Interviewer: How does a binder grip a surface where acidic side chains lie among hydrophobic ones and stretches of exposed backbone? That is the problem at this site on a DUF1579 domain-containing protein from Kordiimonadales.

The target is: MRTICLAPAIALFALSAPATAQSAYSCADTPGFHDFDFWLGNWSVTDRATGKHAGENRIEAIEAHCALVETWAGNGGSTGMSLNLYNPVTARWRQVWVSAGGYSIDIEGRLKDGAMVLEGSIFYYGQPAAIPFRGTWSAEADGSVRQYFQQYDAKTSTWNDWFDGRYERVKAVPQP

The starting nanobody is: EVQLVESGGGLVQAGGSLRLSCVASGIRVEYAMLAWYRQPPGNERDWVATIYHSRIRYADSVKGRFTVSRDNAKNTLYLQMNSLEPEDTATYYCWDIINDIWGQGTLVTVSS

The predicted pose of the binder on its target:
Amino acid sequence: MRTICLAPAIALFALSAPATAQSAYSCADTPGFHDFDFWLGNWSVTDRATGKHAGENRIEAIEAHCALVETWAGNGGSTGMSLNLYNPVTARWRQVWVSAGGYSIDIEGRLKDGAMVLEGSIFYYGQPAAIPFRGTWSAEADGSVRQYFQQYDAKTSTWNDWFDGRYERVKAVPQP
Amino acid sequence: EVQLVESGGGLVQAGGSLRLSCVASGIRVEYAMLAWYRQPPGNERDWVATIYHSRIRYADSVKGRFTVSRDNAKNTLYLQMNSLEPEDTATYYCWDIINDIWGQGTLVTVSS
Repeated sequence: MRTICLAPAIALFALSAPATAQSAYSCADTPGFHDFDFWLGNWSVTDRATGKHAGENRIEAIEAHCALVETWAGNGGSTGMSLNLYNPVTARWRQVWVSAGGYSIDIEGRLKDGAMVLEGSIFYYGQPAAIPFRGTWSAEADGSVRQYFQQYDAKTSTWNDWFDGRYERVKAVPQP
Repeated sequence: EVQLVESGGGLVQAGGSLRLSCVASGIRVEYAMLAWYRQPPGNERDWVATIYHSRIRYADSVKGRFTVSRDNAKNTLYLQMNSLEPEDTATYYCWDIINDIWGQGTLVTVSS
């Protein structure tokens, strides 16, 4: 009595990109991808509420200017990273922030009057609900940046300050 | 490698006009955050104007007299200076704020 078990073969189908996508797309040559360029660089960040140094931040363009990555190192040992991307199909920016502190932020919006204005949610791990969250990055004429984050408090129906930072560029020594 | 080269400085009579140029390479002026600064003799650099995308901001001392513009095809930033005063005498610099690159400057002297 011989039982032959046929194992099902799972065929992997590689999906090819459509032939109409053969021309090179250039994020660097598309204006919307430059909306957040004022945030590029190496930064010393001061908490505006306390006047104390908060940490260091590095923002880099990646994927040939298709996105920005943030790497944060706080003075108290807090850390985090974000991915920031422009979607040219929707004309909107999105940030996803993650932290070893056990929370994430997912916010979306656009550049308005020299400020990046994003809104969405903060998620504290171990809490049952998303909390409304909003942020603004404002480019100053001297190249400094203000990052102003607020969190909604449903008990008081108010927006409370979450972080209010002043970014100052870490300067390179000028070459004569 | 980013380079900025200013030109168009010189001697001009009070009430006159002058246009400065800043030719860029290694960046696109269309997307850059660019500023004009000036350094009067024996003094620190003073902010004049900043351009980023469609927004241009001016120091109060130059509003209405100075105008910033770009020619994207020539990759050049301009500063049009009208109604010049002796107090406008300075070395004028362009600055790529994002990359922290300065040009070498161009001297403007306004005589009374």

Designer: It has to cover the greasy parts while giving partners to the polar groups it buries. Every structure and every effect on binding described here is predicted by computation, not measured. Numbering is sequential along each chain, with no antibody scheme, and each variant is compared with the reference, the best design up to that point.

Interviewer: What happens with Y52F and R55K, both in the binder's CDR2?

Designer: Tyr52 lies against the target's Phe38 and hydrogen-bonds to the backbone of His34, Asp37 and Phe38, while Arg55 bonds to the backbone of Asp113. The pair is expected to enhance affinity and becomes the reference. Phe52 gives up the hydrogen bonds but touches both Phe38 and Leu111, and Lys55 packs against Asp113 and forms a salt bridge with it. The binder's Tyr31 also gains a backbone bond to Ala28. Better hydrophobic packing or the charge pair could be responsible.

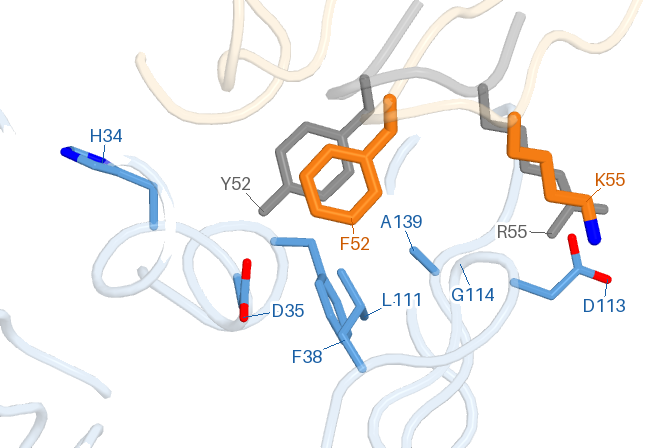
Y52F and R55K near the target's Phe38, Leu111 and Asp113, with old side chains gray, new ones orange and target residues blue. Each close-up shows one of several predicted models, with close polar atoms joined by dashes; the text follows the consensus of the predictions, so the two can differ.

Interviewer: What about I97V, in CDR3?

Designer: Ile97 only grazes the target's Ala141, Gly143 and Arg169. Predicted affinity is essentially unchanged, so the reference keeps isoleucine. Valine still brushes Gly143 and Arg169, and such light contact probably makes a methyl group matter little.

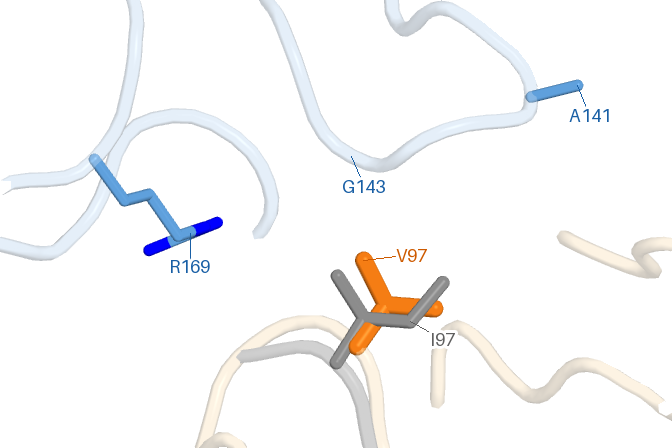
I97V beside the target's Ala141, Gly143 and Arg169.

Interviewer: And M33Q in CDR1 together with I98V in CDR3?

Designer: Met33 makes glancing contact with the target's Phe38, Ala139, Glu140 and Gly143, and Ile98 rests on Asp37, Phe38 and Leu40. These changes are expected to enhance affinity, and both are carried forward. Gln33 hydrogen-bonds to the backbone of Glu140, while Val98 packs against Leu40 alone. Elsewhere in the binder, Phe52 reaches Ala139 and Lys55 loses its packing against Asp113. An amide plausibly suits exposed backbone better than a loose methionine, though the two changes cannot be judged separately.

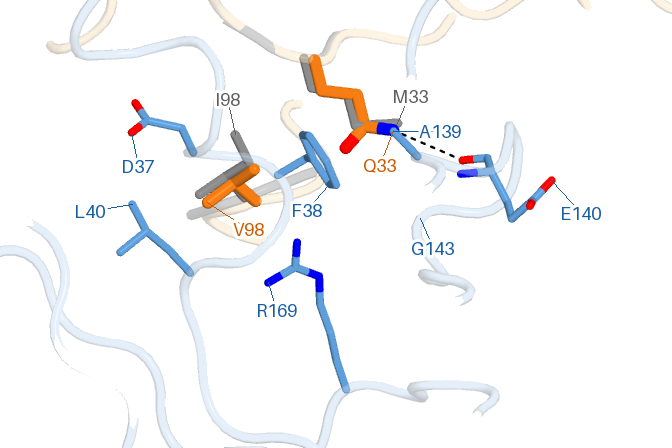
I98V and M33Q with the target's Asp37, Phe38, Leu40 and Glu140.

Interviewer: Suppose Y31V, in CDR1, is combined with V98I.

Designer: Tyr31 lies against the target's Pro31 and His34, and Val98 against Leu40. Here the expectation is reduced affinity, so neither change stays. Val31 keeps the same partners, Ile98 sits on Asp37 and Phe38 instead of Leu40, and the binder's Phe52 loses a contact with Gly114. Valine may cover less than the ring does, or isoleucine may nudge the neighboring loops.

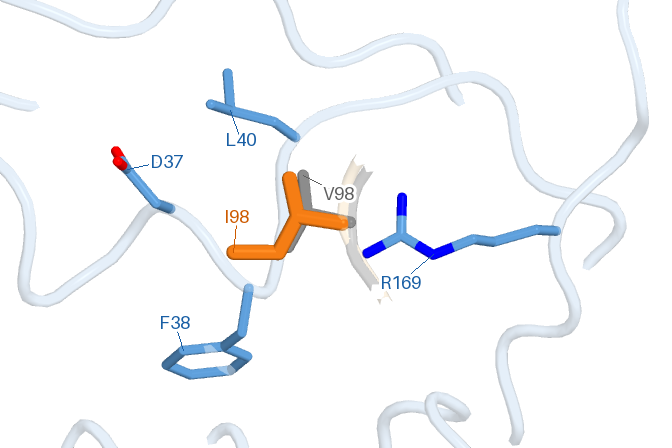
V98I among the target's Asp37, Phe38 and Leu40.

Interviewer: How does F52R fare?

Designer: The binder's Phe52 is nestled among Phe38, Leu111, Gly114 and Ala139. Arginine is expected to reduce affinity sharply, and the reference stands. No reliable binding arrangement emerges, so there are no new contacts to describe. Burying a charge in this nonpolar patch is a likely cost.

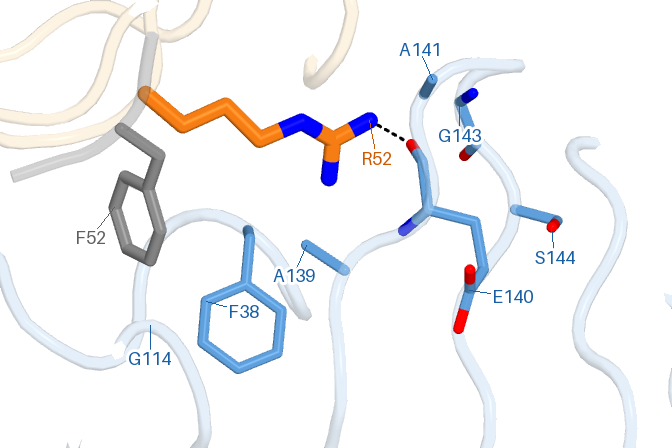
F52R near the target's Phe38, Gly114 and Ala139.

Interviewer: What of F52W with H53S?

Designer: Phe52 occupies that same patch, and its CDR2 neighbor His53 hydrogen-bonds to the target's Asp35 while touching Leu111. A large reduction in affinity is expected, and the variant is dropped. Its placement on the target is uncertain. Tryptophan might be too bulky or serine too short, but the pair cannot tell us which.

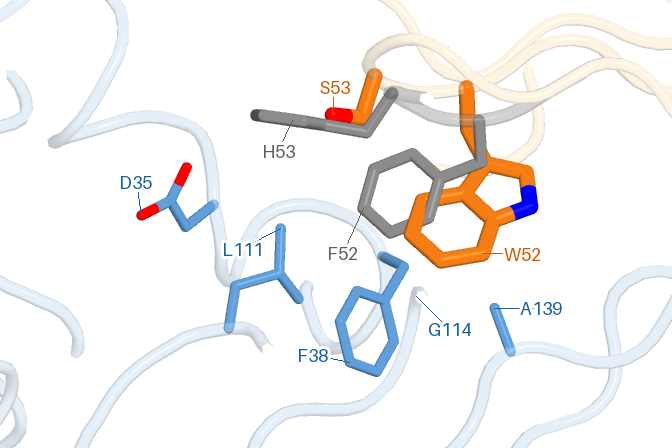
F52W and H53S with the target's Asp35, Phe38 and Leu111.

Interviewer: Then take H53S by itself.

Designer: This removes only the histidine that meets Asp35 and Leu111. It too is expected to reduce affinity greatly, so His53 stays. Again the complex cannot be placed with confidence. Serine probably cannot reach the aspartate. Since this change suffices for a large predicted loss, the previous variant says little about tryptophan.

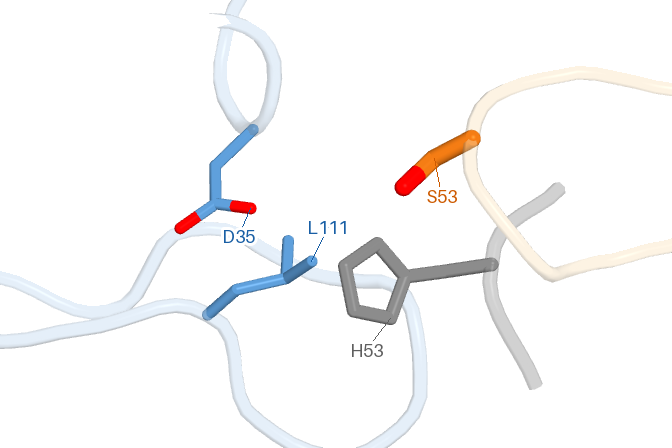
H53S beside the target's Asp35 and Leu111.

Interviewer: What does F52Y do?

Designer: It returns the starting residue to the position packed against Phe38, Leu111, Gly114 and Ala139. Affinity is expected to fall steeply, and phenylalanine is retained. No dependable arrangement is found, although tyrosine made backbone hydrogen bonds in the starting design. Perhaps, with the other changes in place, the ring sits where a hydroxyl is hard to accommodate. The result supports phenylalanine in this background.

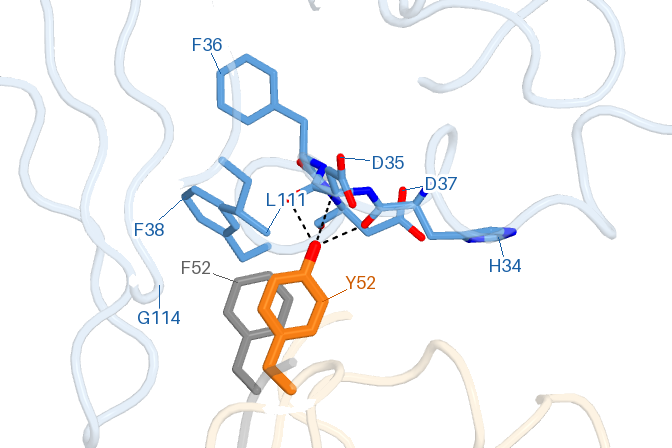
F52Y among the target's His34, Asp37, Phe38 and Leu111.

Interviewer: And if Y31M accompanies F52Y?

Designer: Tyr31 covers the target's Pro31 and His34, and Phe52 the patch around Phe38. The combination is expected to reduce affinity severely and is set aside. Its binding geometry is unresolved. F52Y alone already brings a large predicted loss, so methionine's share cannot be read from this variant.

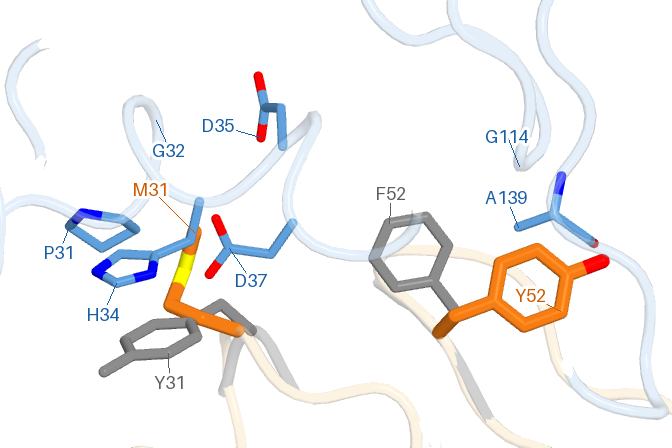
F52Y and Y31M, laid onto the earlier design's pose, near the target's Pro31, His34 and Gly114.

Interviewer: How about Q33E with H53F?

Designer: Gln33 bonds to the backbone of the target's Glu140, and His53 meets Asp35 and Leu111. Much reduced affinity is the expectation, leaving the reference as it is. Without a trustworthy model of the complex, I can only suggest reasons. Glutamate brings negative charge toward an acidic surface, and phenylalanine offers Asp35 no hydrogen bond. Either could matter.

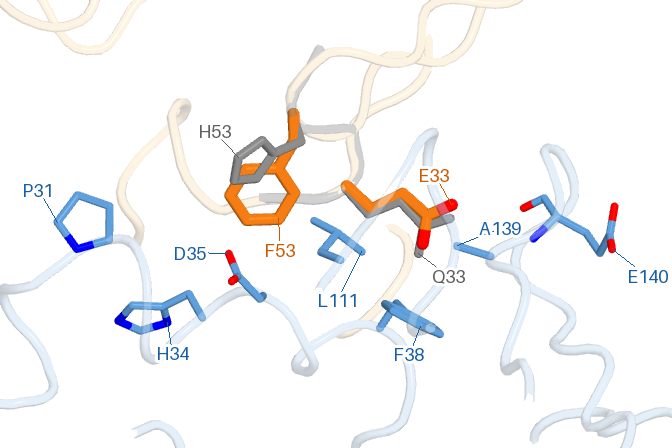
H53F and Q33E, laid onto the earlier design's pose, with the target's Asp35, Leu111 and Glu140.

Interviewer: What if the pair is Q33K and H53S?

Designer: The same links are at stake, Gln33 to the Glu140 backbone and His53 to Asp35 and Leu111. This variant is expected to reduce affinity by a wide margin and is not kept. It has no convincing position on the target. Lysine does not make up for H53S, but its own effect remains unknown.

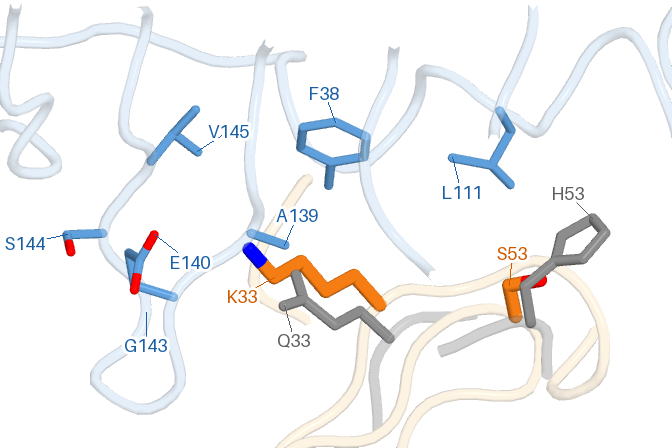
Q33K and H53S near the target's Leu111, Ala139 and Glu140.

Interviewer: What does Y31M do alone?

Designer: It replaces the ring lying on the target's Pro31 and His34. The prediction is a large reduction in affinity, so Tyr31 remains. The binder cannot be confidently positioned. A flat, rigid ring may fit those two cyclic side chains better than flexible methionine, though no contacts are available to explain the size of the loss.

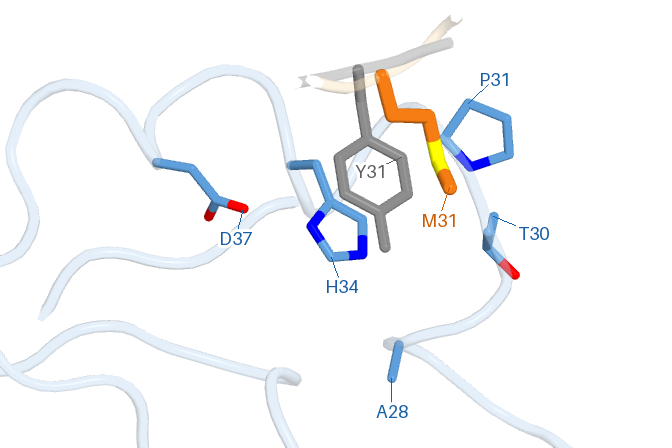
Y31M beside the target's Pro31 and His34.

Interviewer: And H53R?

Designer: His53 has its hydrogen bond to Asp35 and its contact with Leu111. Arginine is expected to enhance affinity, and this variant becomes the reference. Arg53 forms a salt bridge with Asp35 and hydrogen-bonds to the backbone of Pro31, while the Leu111 contact goes. Taken with the serine result, this suggests that the position rewards a donor long enough to reach the aspartate, especially a positively charged one.

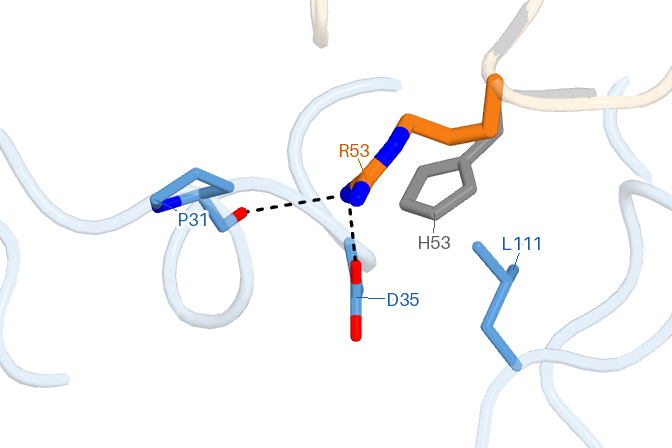
H53R with the target's Pro31, Asp35 and Leu111.

Interviewer: What about R57Q, also in CDR2?

Designer: Arg57 forms a salt bridge with the target's Glu140, bonds to the backbone of Ala139 and packs against Ala141. With glutamine, enhanced affinity is expected, and the change joins the reference. Gln57 keeps only the Ala141 contact, while the binder's Ile97 settles against Gly143. The contacts do not readily explain the gain. The salt bridge may barely repay the cost of immobilizing arginine and stripping away its water.

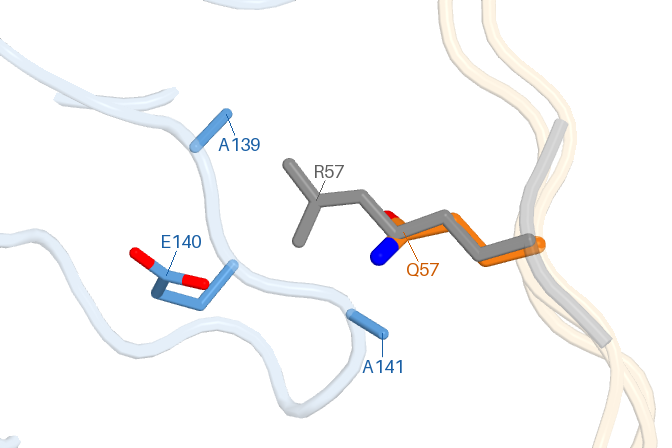
R57Q beside the target's Ala139, Glu140 and Ala141.

Interviewer: How does F52L compare?

Designer: Phe52 still contacts Phe38, Leu111, Gly114 and Ala139. Leucine is expected to reduce affinity substantially, so phenylalanine stays. No well-defined complex is predicted. Hydrophobicity alone seems insufficient, and the patch probably needs the size and flat shape of the phenyl ring.

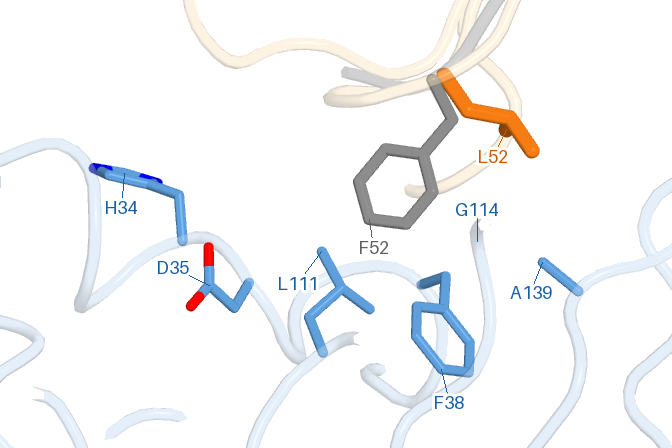
F52L among the target's Phe38, Leu111, Gly114 and Ala139.

Interviewer: And Y31L with Q57Y?

Designer: Tyr31 rests on the target's Pro31 and His34, and Gln57 on Ala141. Together the changes are expected to reduce affinity, and neither is adopted. Both new residues keep those partners. The binder's Arg28 gains a hydrogen bond to the backbone of Asp29, while Lys55 loses contact with Gly114. Poorer coverage by leucine would fit the other variants at position 31, but Tyr57 could also contribute.

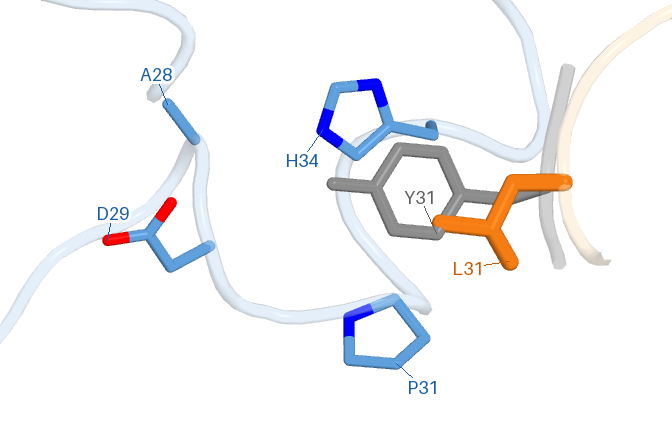
Y31L near the target's Asp29, Pro31 and His34.

Interviewer: Which design comes out best overall?

Designer: The one carrying M33Q, Y52F, H53R, R55K, R57Q and I98V. Its interface is confidently modelled, and it is expected to enhance affinity greatly over the start.

Its sequence is: EVQLVESGGGLVQAGGSLRLSCVASGIRVEYAQLAWYRQPPGNERDWVATIFRSKIQYADSVKGRFTVSRDNAKNTLYLQMNSLEPEDTATYYCWDIVNDIWGQGTLVTVSS

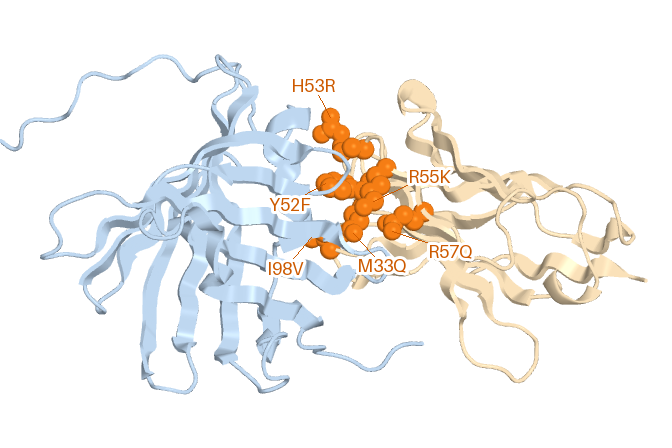
The whole final complex, with the target pale blue, the binder pale orange and side chains that differ from the start as orange spheres.

Interviewer: So what does this target want from a binder?

Designer: The predictions favor a CDR2 built around Phe52, seated among the target's Phe38, Leu111, Gly114 and Ala139, with Arg53 reaching Asp35. In CDR1 they favor Tyr31 over Pro31 and His34. Gln33 at the Glu140 backbone, Lys55 by Asp113 and Val98 on Leu40 belong to the favored design, though each arrives in a pair. The binder's Trp47, Thr50 and Gln57 gather around Ala141, and position 97 accepts isoleucine or valine.

They disfavor arginine, leucine or, in the improved background, tyrosine at 52, along with serine at 53 and methionine at 31. Positive charge needs careful placement even on this acidic surface: arginine is favored at 53, but neutral glutamine is preferred at 57.